The target is the tRNA threonylcarbamoyladenosine biosynthesis protein TsaE from Bacteroidota.

Target sequence: MPNTIVYSLEEVEEIAKRLLKAAAPEQSIWTFTGEIGAGKTTLIKAICRTLGSEETISSPTFSLVNEYEDQMGETFYHMDLYRLNDVEEALDIGIEEYLDSGRRCLIEWPGLIEHLLPEDTFRIKLEIGSDSSRKIIFL

Starting minibinder sequence: PYEHLERIARRLIAQGGYGAYRMRFLLSVLEEAKAQGDAEKARKWAAHLLKAVVNRIERDLAQ

Backbone model:
């Protein structure tokens, strides 16, 4: 059964902690779905902070993938795939190497690569609720 | 030219587990490219399918 939580922006740090506890250790691939403005990037930033991350250098020419370092010194990635037109473009940028790296990948707009993802991908859906709340759904 | 790779991939897909969905997708686009006579695209898809097969085998061996 999916977990469903309603939260406000001031609770986003607690939600990030709950997601990090909920994922199995081997579930390194996380997807974030939801409409524009649902809070995907805000939640991802809270997850980065919980991991102890300071912003790392992104590729300035191709900013599809942002690289971070957690408090243990391990690399993890944030990917925003909004601009991709098809799965072949994802393969051309080497997305398989990120997906197979064993490193945590936080992926926004995953639709074009759904067939490339592990079956046990940790899938997070955000919905806008009433009164400025957010609803998060995950397994 | 891809018969051995395709046979291995089908076997791994049938077992399920890591990469089965990805291998099934890559096998399907490889077969489509072959049916269309697009040898260059078929070779590209085959290279990705091979990579997925190797990644699966490496994970199996690490267990």
């Amino acid at each position: 059964m999916p977990n469903t939580i309603v939260y406000s922006l001031e609770e986003v740090e607690e939600i990030a902690k709950r997601l990090l506890k909920a994922a199995a250790p081997e579930q390194s691939i996380w997807t974030f779905t939801g409409e524009i403005g649902a809070g995907k990037t805000t939640l991802i930033k809270a997850i980065c902070r919980t991991l102890g991350s300071e912003e790392t250098i992104s590729s300035p020419t191709f900013s599809l993938v942002n690289e971070y370092e957690d408090q243990m010194g391990e690399t993890f990635y944030h990917m925003d795939l909004y601009r991709l037109n098809d799965v072949e473009e994802a393969l051309d940028i080497g997305i398989e190497e990120y997906l197979d790296s064993g490193r945590r990948c936080l992926i926004e707009w995953p639709g074009l690569i759904e067939h490339l993802l592990p079956e046990d991908t940790f899938r997070i859906k955000l919905e806008i609720g009433s009164d400025s709340s957010r609803k998060i759904i995950f397994l | 030219p891809y018969e051995h790779l395709e046979r291995i991939a089908r076997r791994l897909i049938a077992q399920g587990g890591y990469g089965a969905y990805r291998m099934r997708f890559l096998l399907s686009v490889l077969e489509e490219a072959k049916a269309q006579g697009d040898a260059e695209k078929a070779r590209k898809w085959a290279a990705h399918l091979l990579k997925a097969v190797v990644n699966r085998i490496e994970r199996d061996l690490a267990q």

All structures and effects on binding described here are computed predictions, and none has been measured.

The first candidate is R22I, in helix 2 of the binder, and with it the predicted affinity for the target falls sharply. In the starting design, R22 forms a salt bridge with target D100, donates a hydrogen bond to the backbone of target L116 and rests against that same leucine. With isoleucine in its place, the binder cannot be positioned reliably on the target. A short, branched hydrocarbon can make neither polar contact, which may account for the loss. The starting design remains the incumbent, the design against which the next candidate is judged.

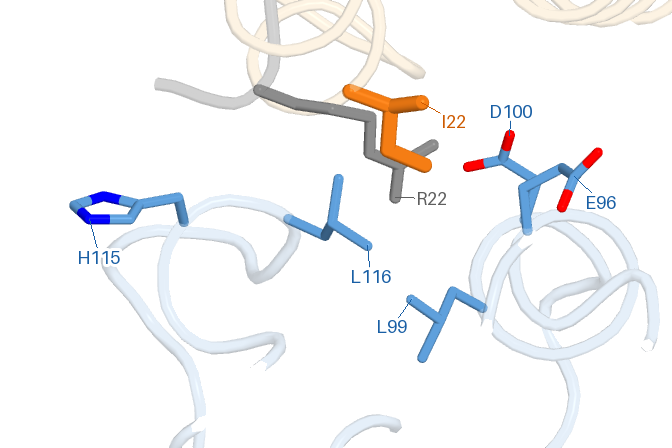
Binder mutation R22I is shown with the old side chain in gray, the new one in orange and target residues E96, L99, D100, H115 and L116 in blue. Throughout, dashed lines are the polar contacts of just the one model drawn; a bond that most other predictions lack is treated as absent in the text.

R22F makes predicted binding much weaker. Phenylalanine offers a broad surface that could in principle lie against a leucine, but it has no charge for target D100 and no side-chain donor for the backbone of target L116. The modelled complex is again too uncertain to assign new contacts. Hydrophobic bulk alone appears unable to replace the arginine.

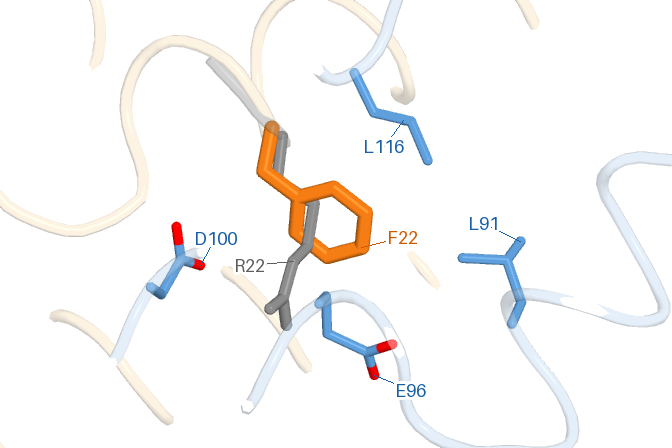
R22F is shown with the old binder laid onto the new pose, alongside target L91, E96, D100 and L116.

Following H48S, in helix 3, computed binding to the target is reduced. The histidine lies against target L91 and E96 and hydrogen bonds to E96, whereas serine keeps only the hydrogen bond. Elsewhere, binder W45 picks up contact with target V87, but binder Y18 loses its hydrogen bond to target D100 and binder K51 no longer packs against E96. The likely lesson is that the ring contributes shape as well as polarity.

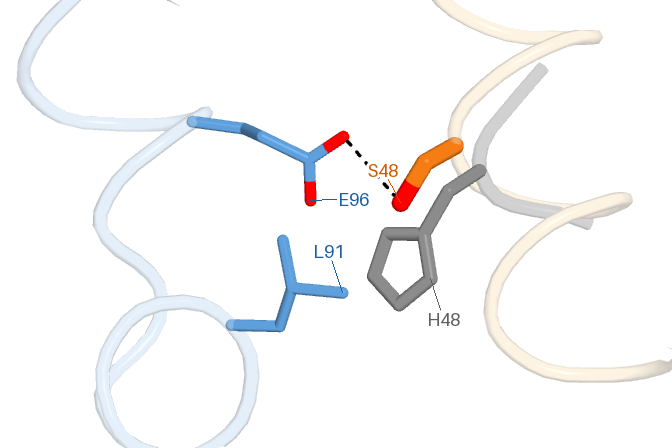
H48S is shown beside target L91 and E96.

For the R22N candidate, the predicted result is a large loss of binding relative to the incumbent. Asparagine can donate hydrogen bonds, but it is neutral and much shorter than arginine, and no dependable binding arrangement emerges. Polarity alone therefore seems insufficient too. Linking target D100 with the backbone of target L116 probably calls for reach and positive charge together.

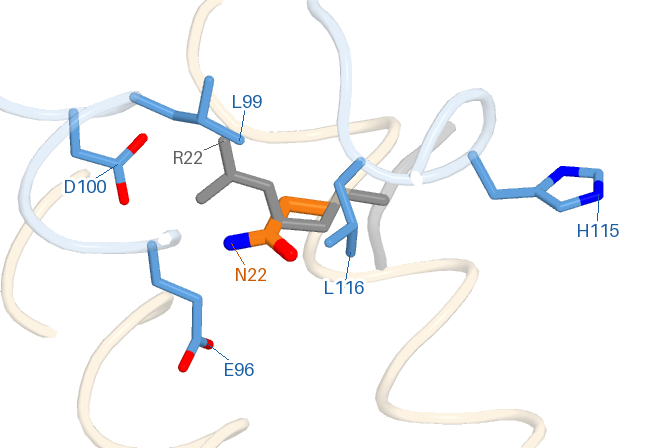
R22N is shown with target E96, L99, D100, H115 and L116.

The F25L candidate, altered in helix 2, is expected to bind far less strongly. Binder F25 sits against target H115 and L116, next to the spot that binder R22 engages. Leucine preserves the hydrophobic character but trades a flat ring for a smaller, branched group, and the binder's placement becomes uncertain. This suggests that the patch is sensitive to the size and shape of what covers it.

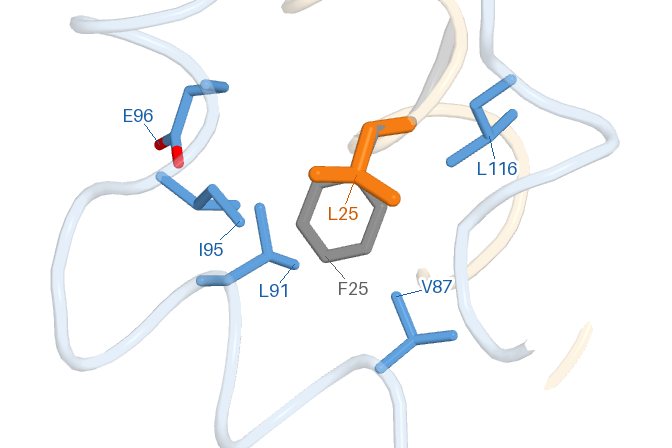
F25L is shown with the old binder superimposed on the new pose, together with target V87, L91, I95, E96 and L116.

With F25M, the modelled affinity of the binder drops steeply. Methionine is flexible and often adapts to a hydrophobic site, yet here it yields no trustworthy complex in which to look for the old contacts with target H115 and L116. Taken with the leucine result, this points to a need for the broad, rigid face of phenylalanine.

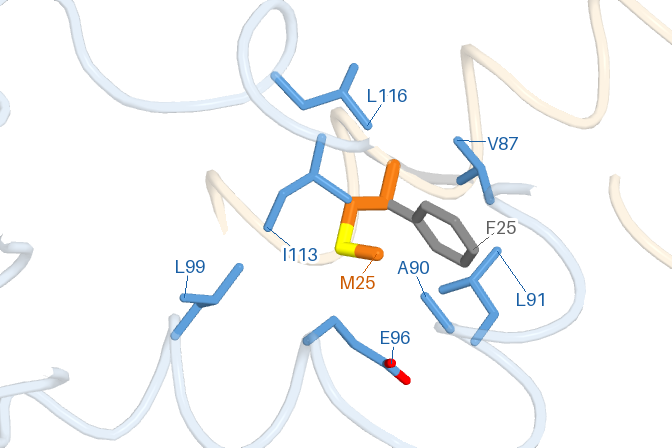
F25M is shown with the old binder laid onto the new pose, among target residues including V87, L91, L99, I113 and L116.

L61A, near the end of helix 3, makes no appreciable difference to predicted binding. Neither the leucine nor the alanine keeps up a contact with the target, so shortening this side chain plausibly takes nothing from the interface. The mutation is not carried forward.

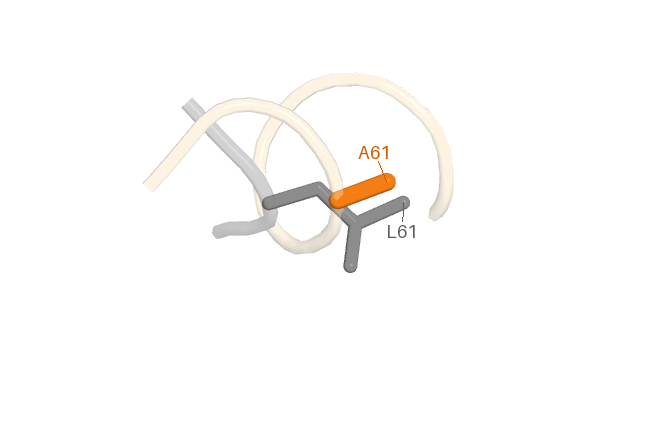
L61A is shown with no target residue near enough to be drawn.

Following Y21F, in helix 2, predicted binding is essentially unaltered. Phenylalanine leans on E119, in a target loop, just as tyrosine does, while binder K51 loses its packing against target E96. The tyrosine hydroxyl thus appears to add little, and the starting design stays in place.

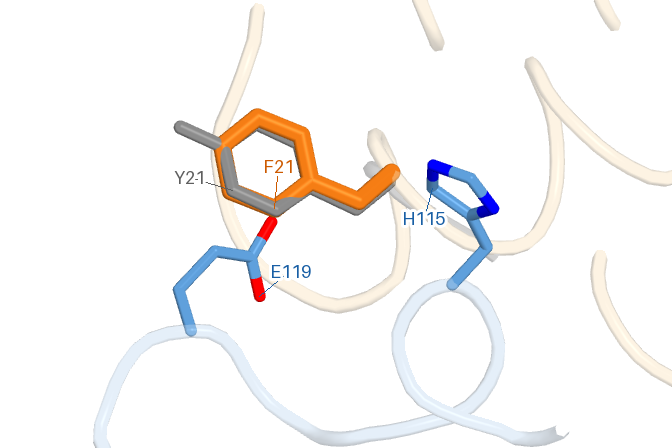
Y21F is shown next to target H115 and E119.

For Y21W, the computed outcome is rough parity with the incumbent. In place of the tyrosine's contact with target E119, tryptophan lies along target L116, L117 and P118 and hydrogen bonds to the backbone of L116 and L117. Meanwhile, binder H48 and K51 both stop packing against target E96. Gains on one helix may be offset by losses on the other, so a better-connected side chain need not mean a better design. The mutation is left behind.

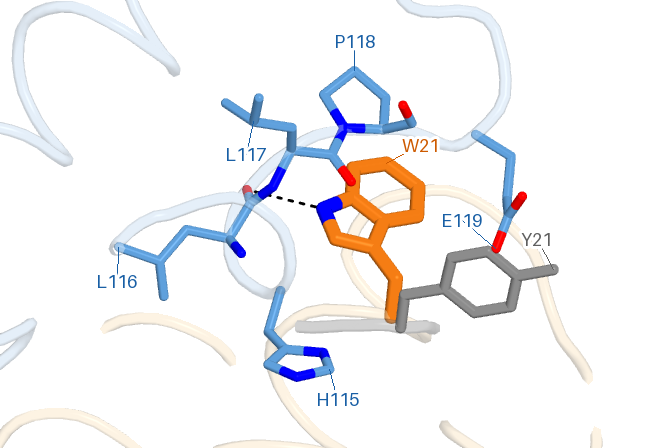
Y21W is shown with the target stretch from H115 to E119.

The W45Y candidate, altered in helix 3, is predicted to bind more strongly. Tryptophan rests on target E88 and L91, and tyrosine retains both contacts while adding a hydrogen bond to E88. A ring tipped with a hydroxyl suits a target helix that displays a leucine beside a glutamate, and the added bond is the likely source of the gain. Binder K51 loses its packing against target E96, which does not prevent the improvement. W45Y is carried forward, and this candidate becomes the incumbent.

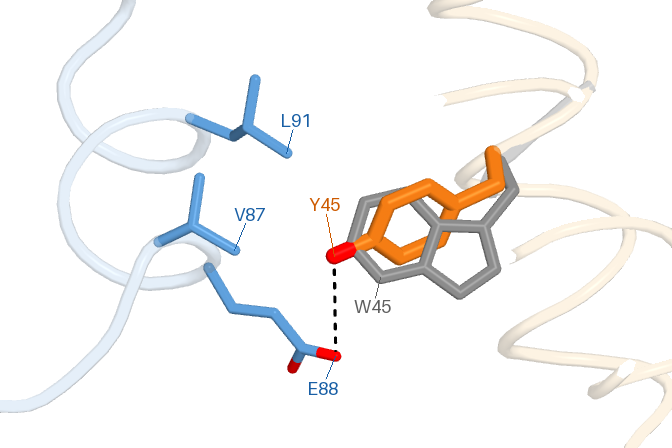
W45Y is shown with target V87, E88 and L91.

With K41H, in helix 3, predicted affinity falls below that of the new incumbent. The lysine's salt bridge to target E88 gives way to a hydrogen bond from histidine, which is shorter and mostly uncharged at neutral pH. Binder Y45 also loses its hydrogen bond and packing with E88, and the salt bridge between binder K51 and target E96 disappears. The cost may therefore combine the missing charge with disruption of other contacts along the helix. K41 is retained.

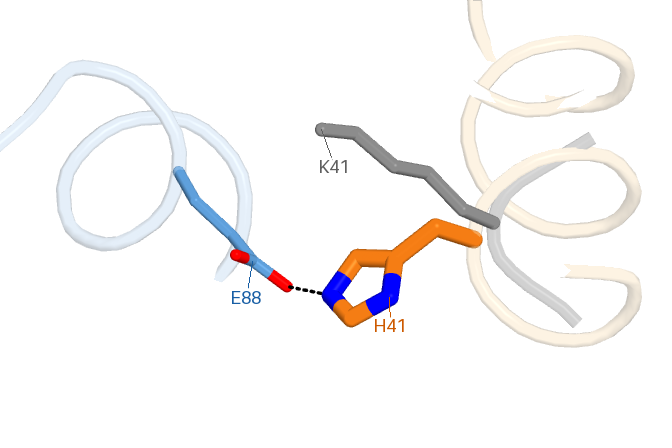
K41H is shown beside target E88.

R22F, now tried on the W45Y background, makes modelled binding far weaker. In the incumbent, R22 pairs with target D100, touches target L116 and bonds to its backbone, and also shares a main-chain hydrogen bond with target H115. Phenylalanine once more leaves the binder without a well-defined position. The improvement on helix 3 apparently cannot compensate for removing this anchor from helix 2.

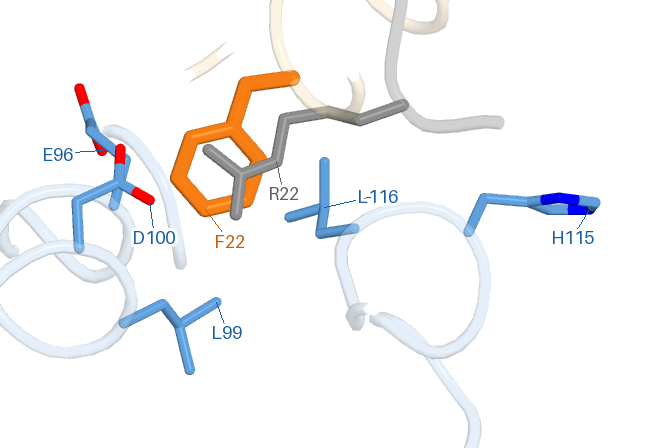
R22F is shown with target E96, L99, D100, H115 and L116.

Following H48N, predicted binding to the target is greatly reduced. Asparagine still touches target L91 and E96 but lacks the histidine's hydrogen bond to E96. Serine at this position keeps the bond and gives up the packing, and since both candidates lose ground, histidine probably works by supplying the two together. The contacts alone do not explain why this loss is so large.

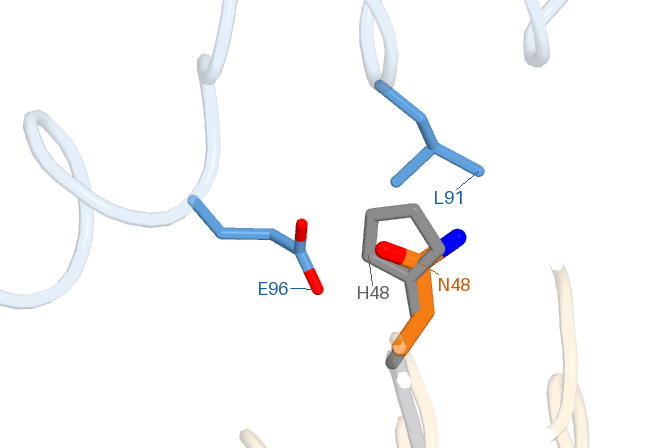
H48N is shown beside target L91 and E96.

For the F25H candidate, the prediction is a heavy loss of binding relative to the incumbent, in which F25 contacts target V87 as well as H115 and L116. Histidine keeps a flat aromatic ring, but a smaller and more polar one, and the resulting complex is too doubtful for its contacts to be interpreted. Aromaticity seems not to be enough for this largely nonpolar patch.

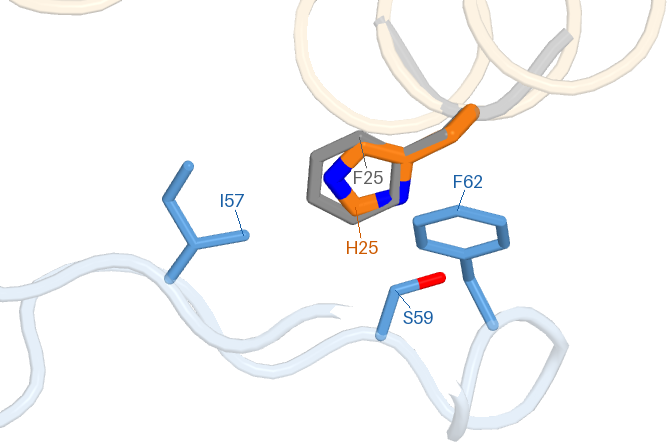
F25H is shown with the old binder superimposed on the new pose, alongside target I57, S59 and F62.

The Y21K candidate is expected to bind more strongly. In the incumbent, Y21 engages target E119 only through a backbone hydrogen bond. Lysine forms a salt bridge with target E114, hydrogen bonds to the backbone of target E114 and L117, and lies against target H115 and E119. A target helix ends here, and the exposed carbonyls at such an end, together with a nearby acidic side chain, make a natural site for a positive charge. That may be why lysine helps where the uncharged phenylalanine and tryptophan do not. The gain comes despite the like charge of target R123 nearby and the loss of the main-chain bond between binder R22 and target H115. The incumbent is now Y21K+W45Y.

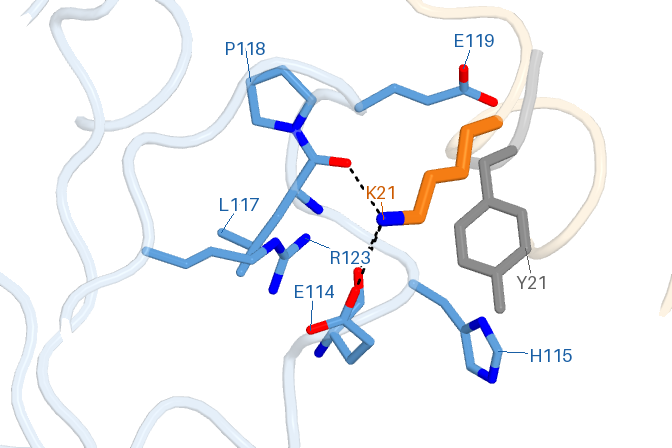
Y21K is shown with target E114, H115, L117, P118, E119 and R123.

With F25S, the computed affinity falls a long way. Serine still touches target H115 but no longer reaches V87 or L116. The surrounding contacts also rearrange: binder Y18 exchanges its hydrogen bond to target D100 for packing against target P118, and binder G19 and A20 gain backbone hydrogen bonds to target E119. Binder K21 loses its bond to the backbone of target L117 and its contact with E119. The new contacts apparently fail to make up for the missing ring, which may also help keep helix 2 seated.

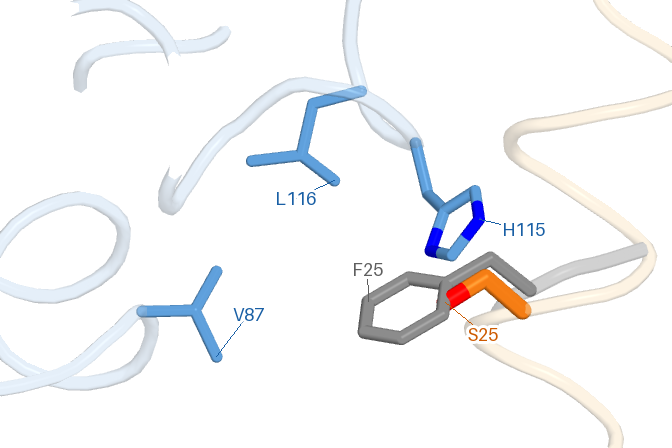
F25S is shown with target V87, H115 and L116.

K41R leaves predicted binding about the same. Arginine forms a salt bridge with target E88 just as lysine does. Set beside the histidine result, this suggests that the position needs a long, positively charged side chain and that either one serves. The incumbent keeps K41.

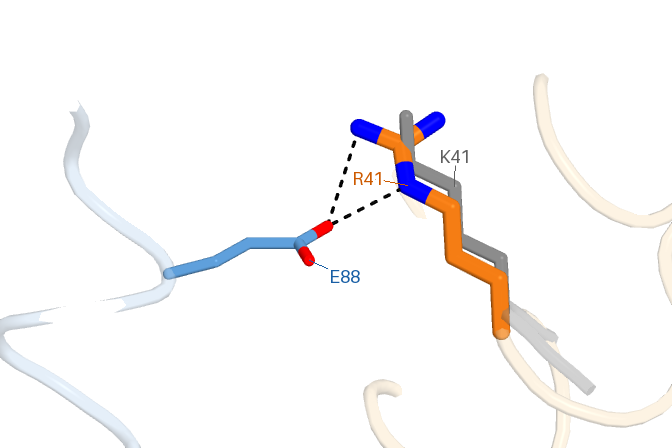
K41R is shown beside target E88.

The best design overall is Y21K+W45Y. It is predicted to bind far better than the starting design, and its interface is modelled with confidence.

Final sequence: PYEHLERIARRLIAQGGYGAKRMRFLLSVLEEAKAQGDAEKARKYAAHLLKAVVNRIERDLAQ

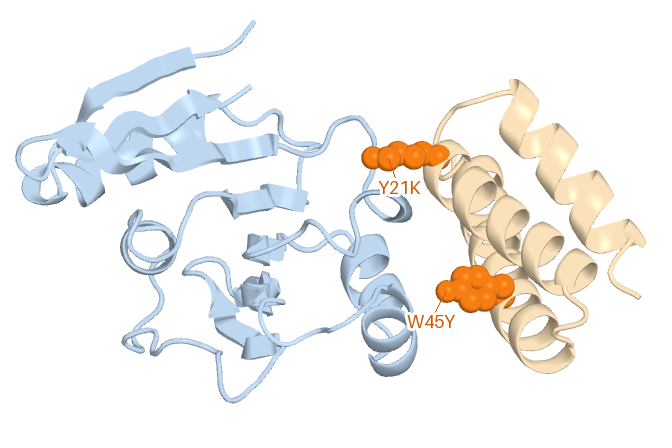
The whole final complex is shown with the target in pale blue, the binder in pale orange and the side chains introduced by Y21K+W45Y as orange spheres.

The predictions favor a binder that meets this target's acidic side chains with long, positively charged residues and covers the nonpolar patches between them with rings. On binder helix 2, that means arginine at position 22, linking target D100 to the L116 backbone, and phenylalanine at position 25, over target V87, H115 and L116. Every replacement tried at these two positions brings a large predicted loss. Binder position 21 tolerates different aromatics but does best with lysine, which reaches target E114 and the neighboring backbone.

On binder helix 3, the predictions favor lysine or arginine at position 41 for target E88, tyrosine at position 45 for target E88 and L91, and histidine at position 48 to combine packing against target L91 with a hydrogen bond to E96. Binder K44 forms salt bridges with target E88 and D92, and binder Y18 and N55 hydrogen bond to target D100, although no mutation tests their importance. Binder position 61 makes no lasting contact and accepts alanine. The changes to avoid, on these predictions, are removing the charge at 22 or 41, placing a smaller, nonaromatic or more polar side chain at 25, and giving up either the packing or the hydrogen bond at 48.